Q: The target is the arginine repressor of an Acidobacteriota bacterium, possibly just one domain of it: MVPVRKNGRHGKILDLVARRPVSSQLELAALLRAQGVEVTQSTLSRDIHTLGLVKVRGLYRSAPSAAASAAAAPPDAMRRNLRQLVVRSGVSGNIVMVKTAPGNAHALGVVLDSAEWPEVMGTVAGDDTVFVLLRRASQGKKLLRRIEELLL

The starting design is a 94-residue minibinder: SRAIFDIIDNAMVAELPEPRSLEDFPAAYRRVVVRLLSEGVDITPEEAIDAGAELYNGFRRVLNGIPELPTEEERRRDRAIIAEVVAEAFREYQ

Where do they meet?

A: Mainly at the target helix carrying Q25, L26, E27 and A30, along with S24 just before it and Q41 nearby. The binder covers this patch with its first and third helices. Every structure and binding verdict here is computed, with no experimental measurement behind it.

Q: Binder A14, in the first helix, has no steady contact with the target. Judge the A14Q mutant: does binding drop?

A: No, it is predicted to hold steady, so the starting sequence remains the working design. The glutamine rests against target Q41 and hydrogen-bonds to it. The pose also shifts: binder E54 gains a hydrogen bond to target S23, while binder R61 approaches the like-charged target R20. These gains and costs may cancel.

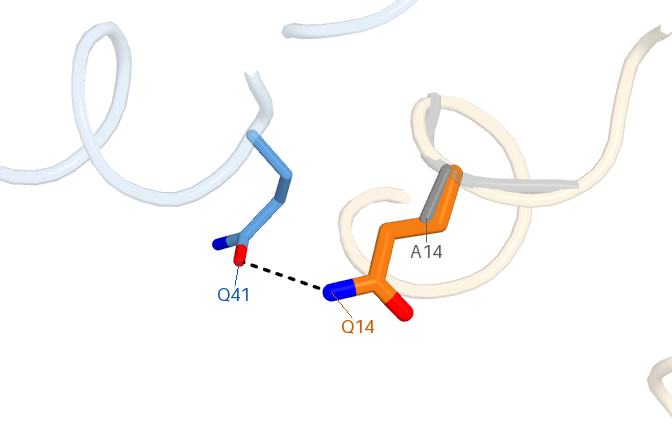
A14Q beside target Q41, with the old side chain gray, the new one orange and target residues blue. In every panel, a dashed line is a polar contact in that particular model; the text follows the consensus of the predictions, so the two can differ.

Q: Binder D9, in the first helix, lies against target S24 and Q25 and hydrogen-bonds to the backbone of Q25 and L26. Binder F25, in the second, touches target L26. Should I expect D9H with F25M to boost binding?

A: No, expect a steep decline. No reliable bound arrangement emerges. Aspartate suits the exposed backbone NH groups at the start of a helix, so its loss is a plausible cause, though this pair cannot separate the two substitutions.

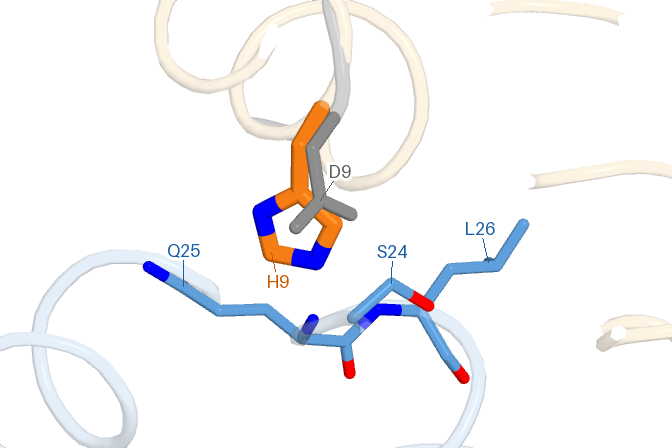
D9H overlaid on the earlier pose, with target S24, Q25 and L26.

Q: Binder M12, in the first helix, only grazes target L26. Up, down or flat: how does M12R affect binding?

A: Down, and far down, in the prediction, with no dependable pose. Arginine may be bringing a charge into the greasy surroundings of target L26, where it would be costly to bury.

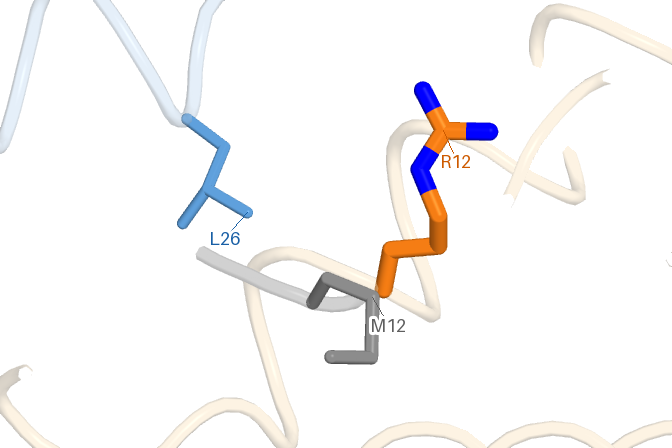
M12R overlaid on the earlier pose, near target L26.

Q: The next mutant changes binder M12 and F25, both neighbours of target L26. Give me a call on M12Y with F25V: keep, cut or indifferent?

A: Cut; predicted binding is far worse, and the binder's placement becomes uncertain. Tyrosine could crowd the space around target L26, while valine could leave a gap. Either or both may be responsible.

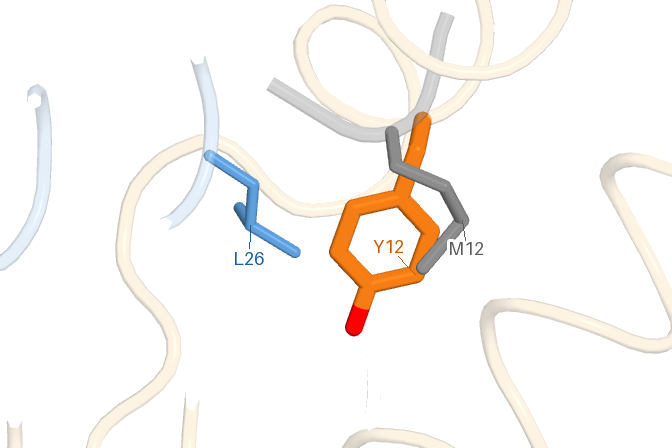
M12Y overlaid on the earlier pose, near target L26.

Q: Binder R2, in the opening loop, sits near the like-charged target K55. Binder V62, in the third helix, contacts target E27, A30 and L31. Should R2Y with V62K bind worse than the working design?

A: Yes, it is predicted to bind far worse, with no trustworthy pose. Lysine may be too long and too charged for the spot against target A30 and L31, but the tyrosine could share the blame.

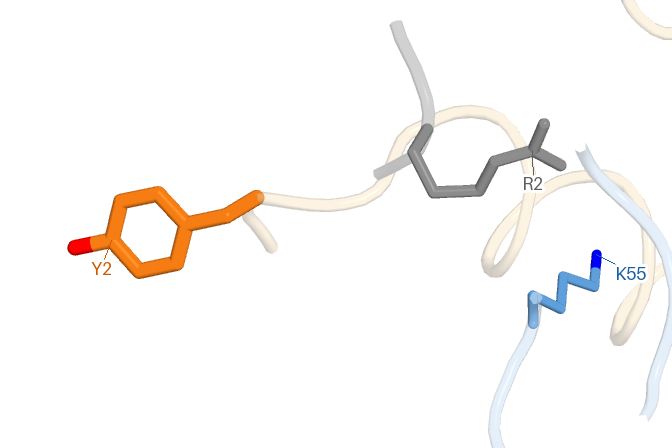
R2Y overlaid on the earlier pose, near target K55.

Q: Back to binder D9 and its hydrogen bonds to the backbone of target Q25 and L26. Does D9H alone disrupt association?

A: Yes, modelled association is severely disrupted, and no clear pose remains. This substitution is damaging even without F25M. Histidine is bulkier and lacks the negative charge, so it probably cannot cap the target helix as aspartate does.

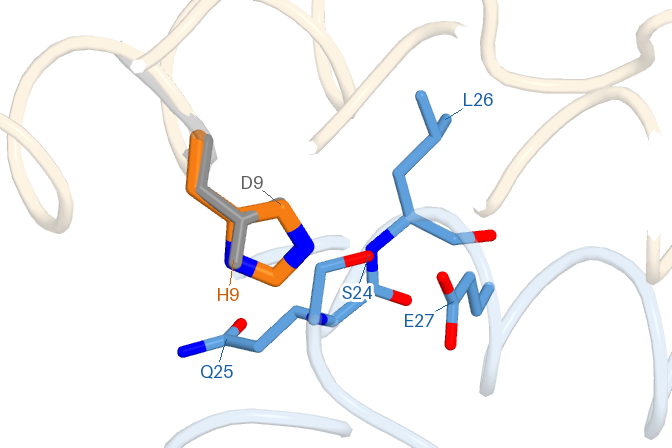
D9H overlaid on the earlier pose, with target S24, Q25, L26 and E27.

Q: Binder D6, in the first helix, brushes target K55, and binder V62 meets target E27, A30 and L31. Judge D6N with V62A: does binding drop?

A: No, predicted binding climbs, and this becomes the working design. Binder N6 has no steady target contact, A62 rests on target L31, and binder R61 moves near target R20. A smaller residue at 62 might let the helices settle together, but the contacts do not clearly explain the gain, and neither substitution can take sole credit.

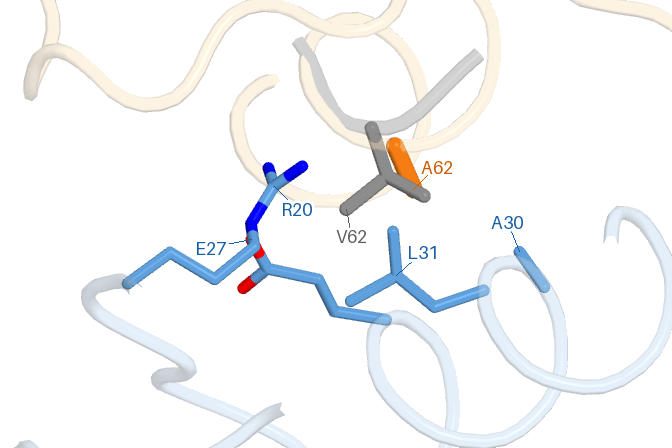
V62A with target R20, E27, A30 and L31.

Q: In this working design, binder R2 lies against target D113 and hydrogen-bonds to its backbone. Binder E54, in the third helix, just reaches target S23. Should I expect R2Y with E54Y to boost binding?

A: No, expect a decline. The pose shifts, and binder Y2 only skims target P102. Binder Y54 contacts target S23 and hydrogen-bonds to the backbone of target G58. These contacts may not repay the lost hold on D113 or the change in pose.

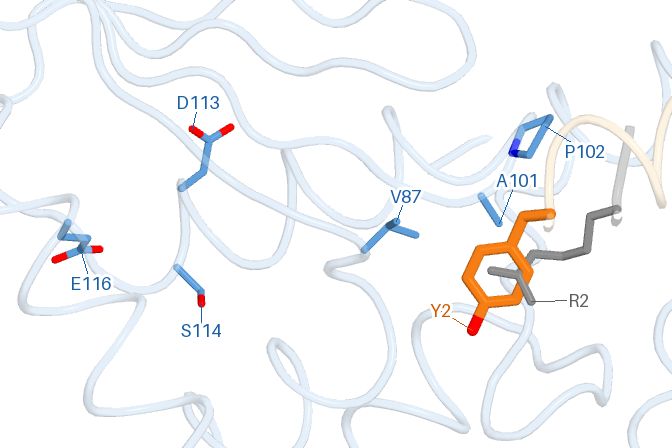
R2Y among target residues including P102 and D113.

Q: Binder P19, in the loop after the first helix, makes glancing contact with target R33. Up, down or flat for P19M?

A: Up, by prediction, so P19M joins D6N and V62A in the working design. The methionine nestles against target L26, and its backbone hydrogen-bonds to target R33. Binder L16 also gains contact with target A29 and A30, plus a backbone hydrogen bond to R33. Replacing rigid proline probably lets the loop adjust while adding nonpolar cover for L26.

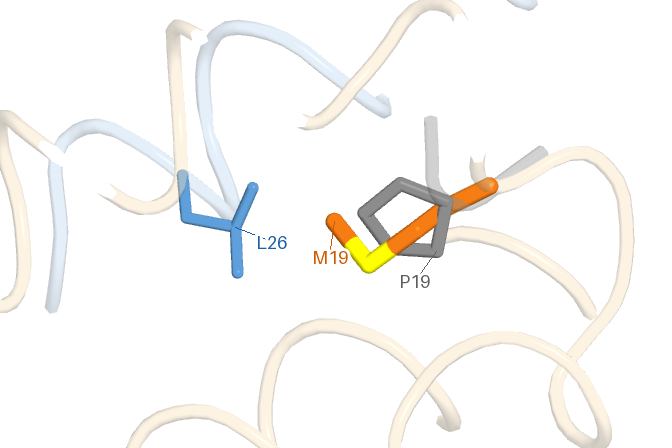
P19M beside target L26.

Q: Binder L55, in the third helix, presses on target L26. Your call on L55Y: keep, cut or indifferent?

A: Cut; computed binding worsens. The tyrosine meets target S24 instead, while binder F5 loses its contact with S24 and binder F59 loses target L26. The larger ring seems to unsettle packing that leucine supports.

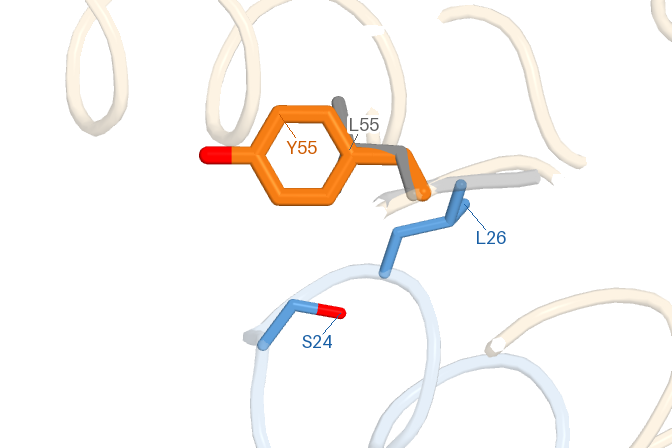
L55Y with target S24 and L26.

Q: Binder D9 still holds the backbone of target Q25 and L26. In deciding what to keep, should I expect D9S to bind worse than the working design?

A: Yes, far worse in the prediction, and without a convincing pose. Serine can form hydrogen bonds, but it is shorter and neutral, which suggests that polarity alone is not enough here.

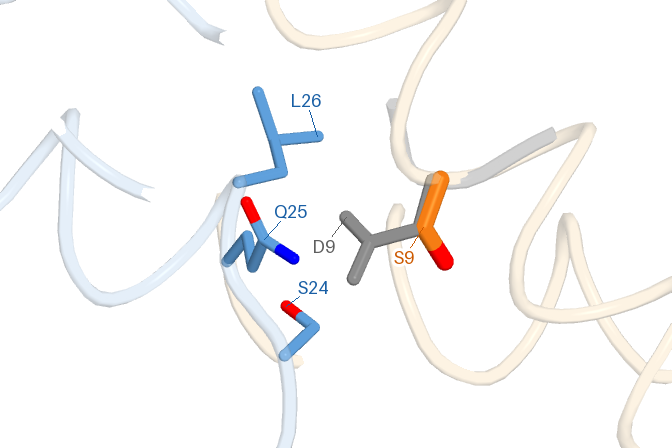
D9S overlaid on the earlier pose, with target S24, Q25 and L26.

Q: In the binder's first helix, F5 touches target S24. Binder L16 contacts target L26, A29, A30 and R33, and its backbone hydrogen-bonds to R33. Does F5W with L16F disrupt association?

A: Yes, association is predicted to weaken. Both larger residues keep the same partners. Binder M19 loses target L26, although binder F25 gains it and binder R2 picks up target P102. Extra bulk may displace the methionine, but the two substitutions' effects cannot be told apart.

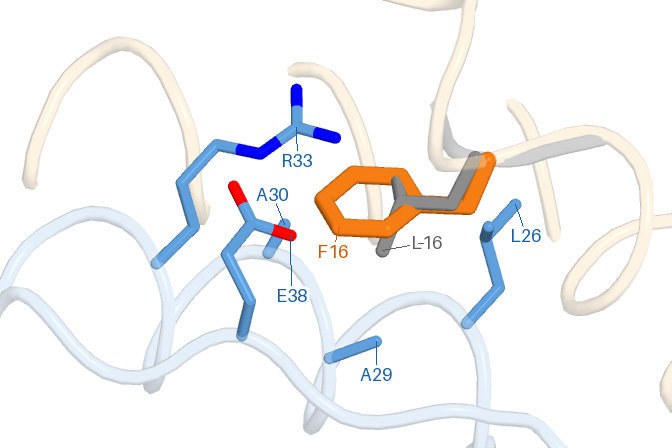
L16F with target L26, A29, A30, R33 and E38.

Q: Starting from those same contacts of binder L16, judge L16G alone: does binding drop?

A: Yes, modelled binding drops. Glycine keeps the backbone hydrogen bond to target R33 but gives up all of leucine's packing. That packing probably matters, and glycine may also loosen the binder's helix.

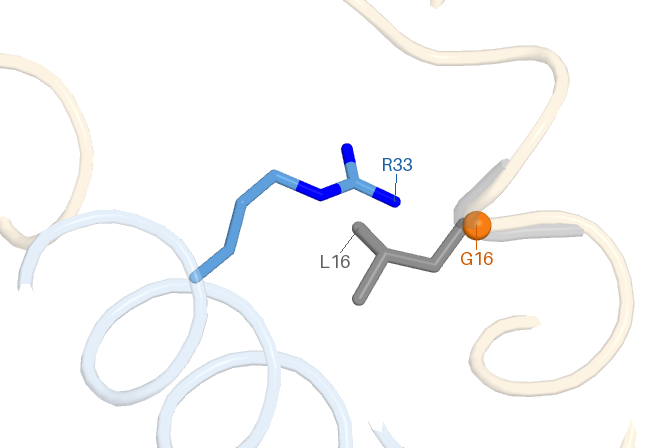
L16G beside target R33.

Q: Binder D9 caps the target helix at Q25 and L26. The binder's own R20, in a loop, lies against the like-charged target R33. Should I expect a boost from D9L with R20Q?

A: No, expect a large decline, with no settled pose. Leucine's side chain cannot accept hydrogen bonds, which likely outweighs any relief of charge repulsion. The effect of R20Q alone is unknown.

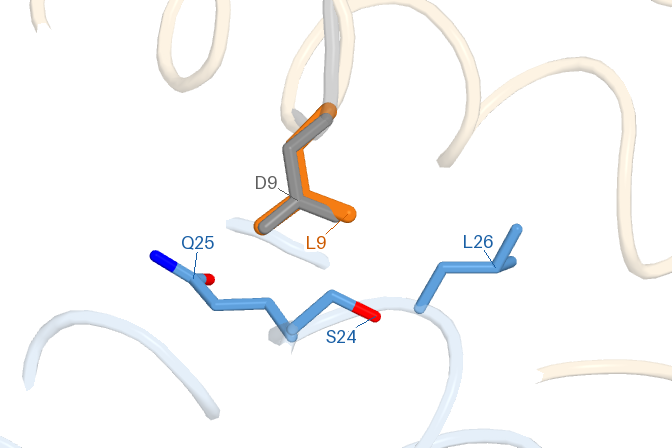
D9L overlaid on the earlier pose, with target S24, Q25 and L26.

Q: Binder N10, in the first helix, hydrogen-bonds to target Q25 and Q41 and leans on the latter. Binder P67, in a loop, touches target R20. Up, down or flat for N10I with P67D?

A: Down, as modelled. Binder I10 still touches target Q41 but forms neither hydrogen bond, and binder D67 contacts target R20 without a salt bridge. Binder L16 and F59 both lose target L26. The missing bonds and looser packing could each contribute.

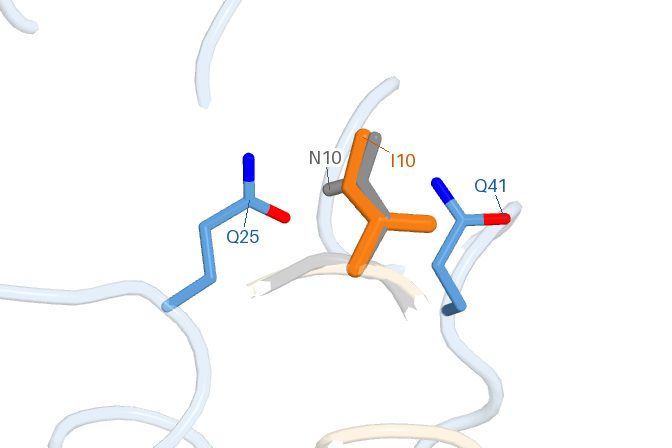
N10I with target Q25 and Q41.

Q: Binder E18, ending the first helix, has no steady target contact now, and binder A62 sits against target A30 and L31. Keep, cut or indifferent on E18G with A62V?

A: Indifferent; predicted binding is about flat, and the working design stays. Binder G18 also has no steady partner, V62 touches the same pair, and binder F59 loses target L26. Unless E18G masks a cost, valine fits about as well as alanine, which cautions against crediting V62A alone for the earlier gain.

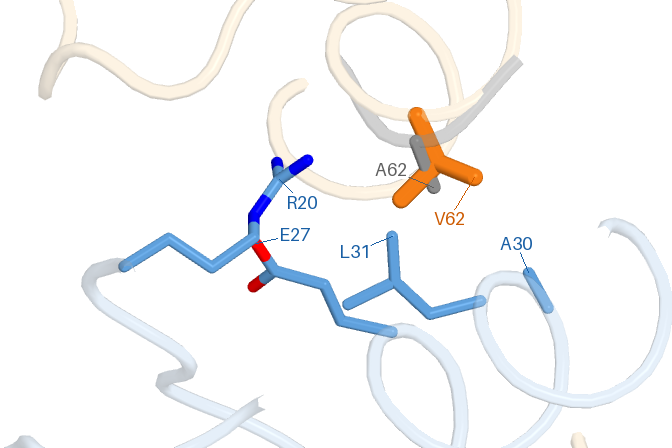
A62V with target R20, E27, A30 and L31.

Q: Binder M12 now rests against target L26, and binder D9 bonds to the backbone of target Q25 and L26. Does D9L with M12F disrupt association?

A: Yes, the prediction is severe disruption, with no credible pose. Losing the aspartate cap is again the likely cause, so this says little about phenylalanine at position 12.

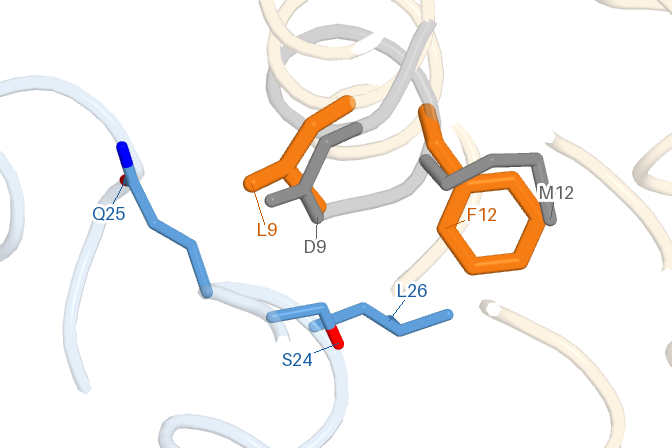
D9L and M12F overlaid on the earlier pose, with target S24, Q25 and L26.

Q: Which design comes out best overall?

A: The one carrying D6N, P19M and V62A. Its interface is modelled with confidence, and it is predicted to bind far better than the start: SRAIFNIIDNAMVAELPEMRSLEDFPAAYRRVVVRLLSEGVDITPEEAIDAGAELYNGFRRALNGIPELPTEEERRRDRAIIAEVVAEAFREYQ

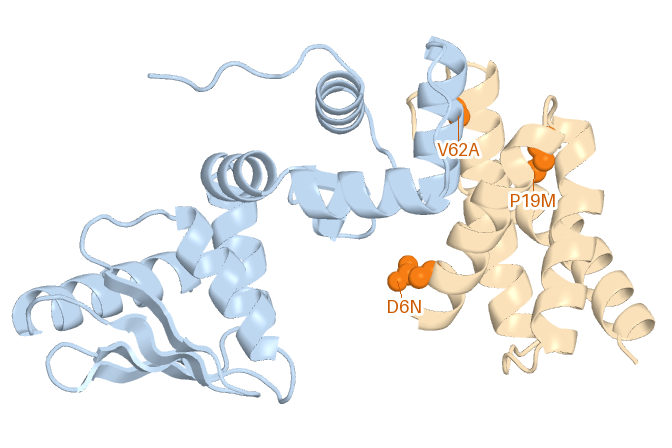
The final complex, with the target pale blue, the binder pale orange and the side chains that differ from the start as orange spheres.

Q: What does this target want from a binder?

A: Above all, the predictions favor aspartate at binder position 9, bonded to the backbone of target Q25 and L26. Every mutant with histidine, serine or leucine there fares far worse.

They also favor a fitted nonpolar cover for target L26, supplied by binder M12, V13, L16, M19, L55 and F59. Methionine is preferred over proline at 19, with the backbones of binder residues 16 and 19 bonding to target R33. Asparagine at binder position 10, reaching target Q25 and Q41, and alanine or valine at 62, against target A30 and L31, also look suitable, though that evidence comes from paired substitutions.

On the binder, the predictions argue against arginine at 12, glycine at 16 and tyrosine at 55. Less certainly, they discourage tyrosine at 2 or 12, bulkier rings at 5 and 16, and lysine at 62. An extra hydrogen bond at the rim, as with A14Q, need not improve predicted binding.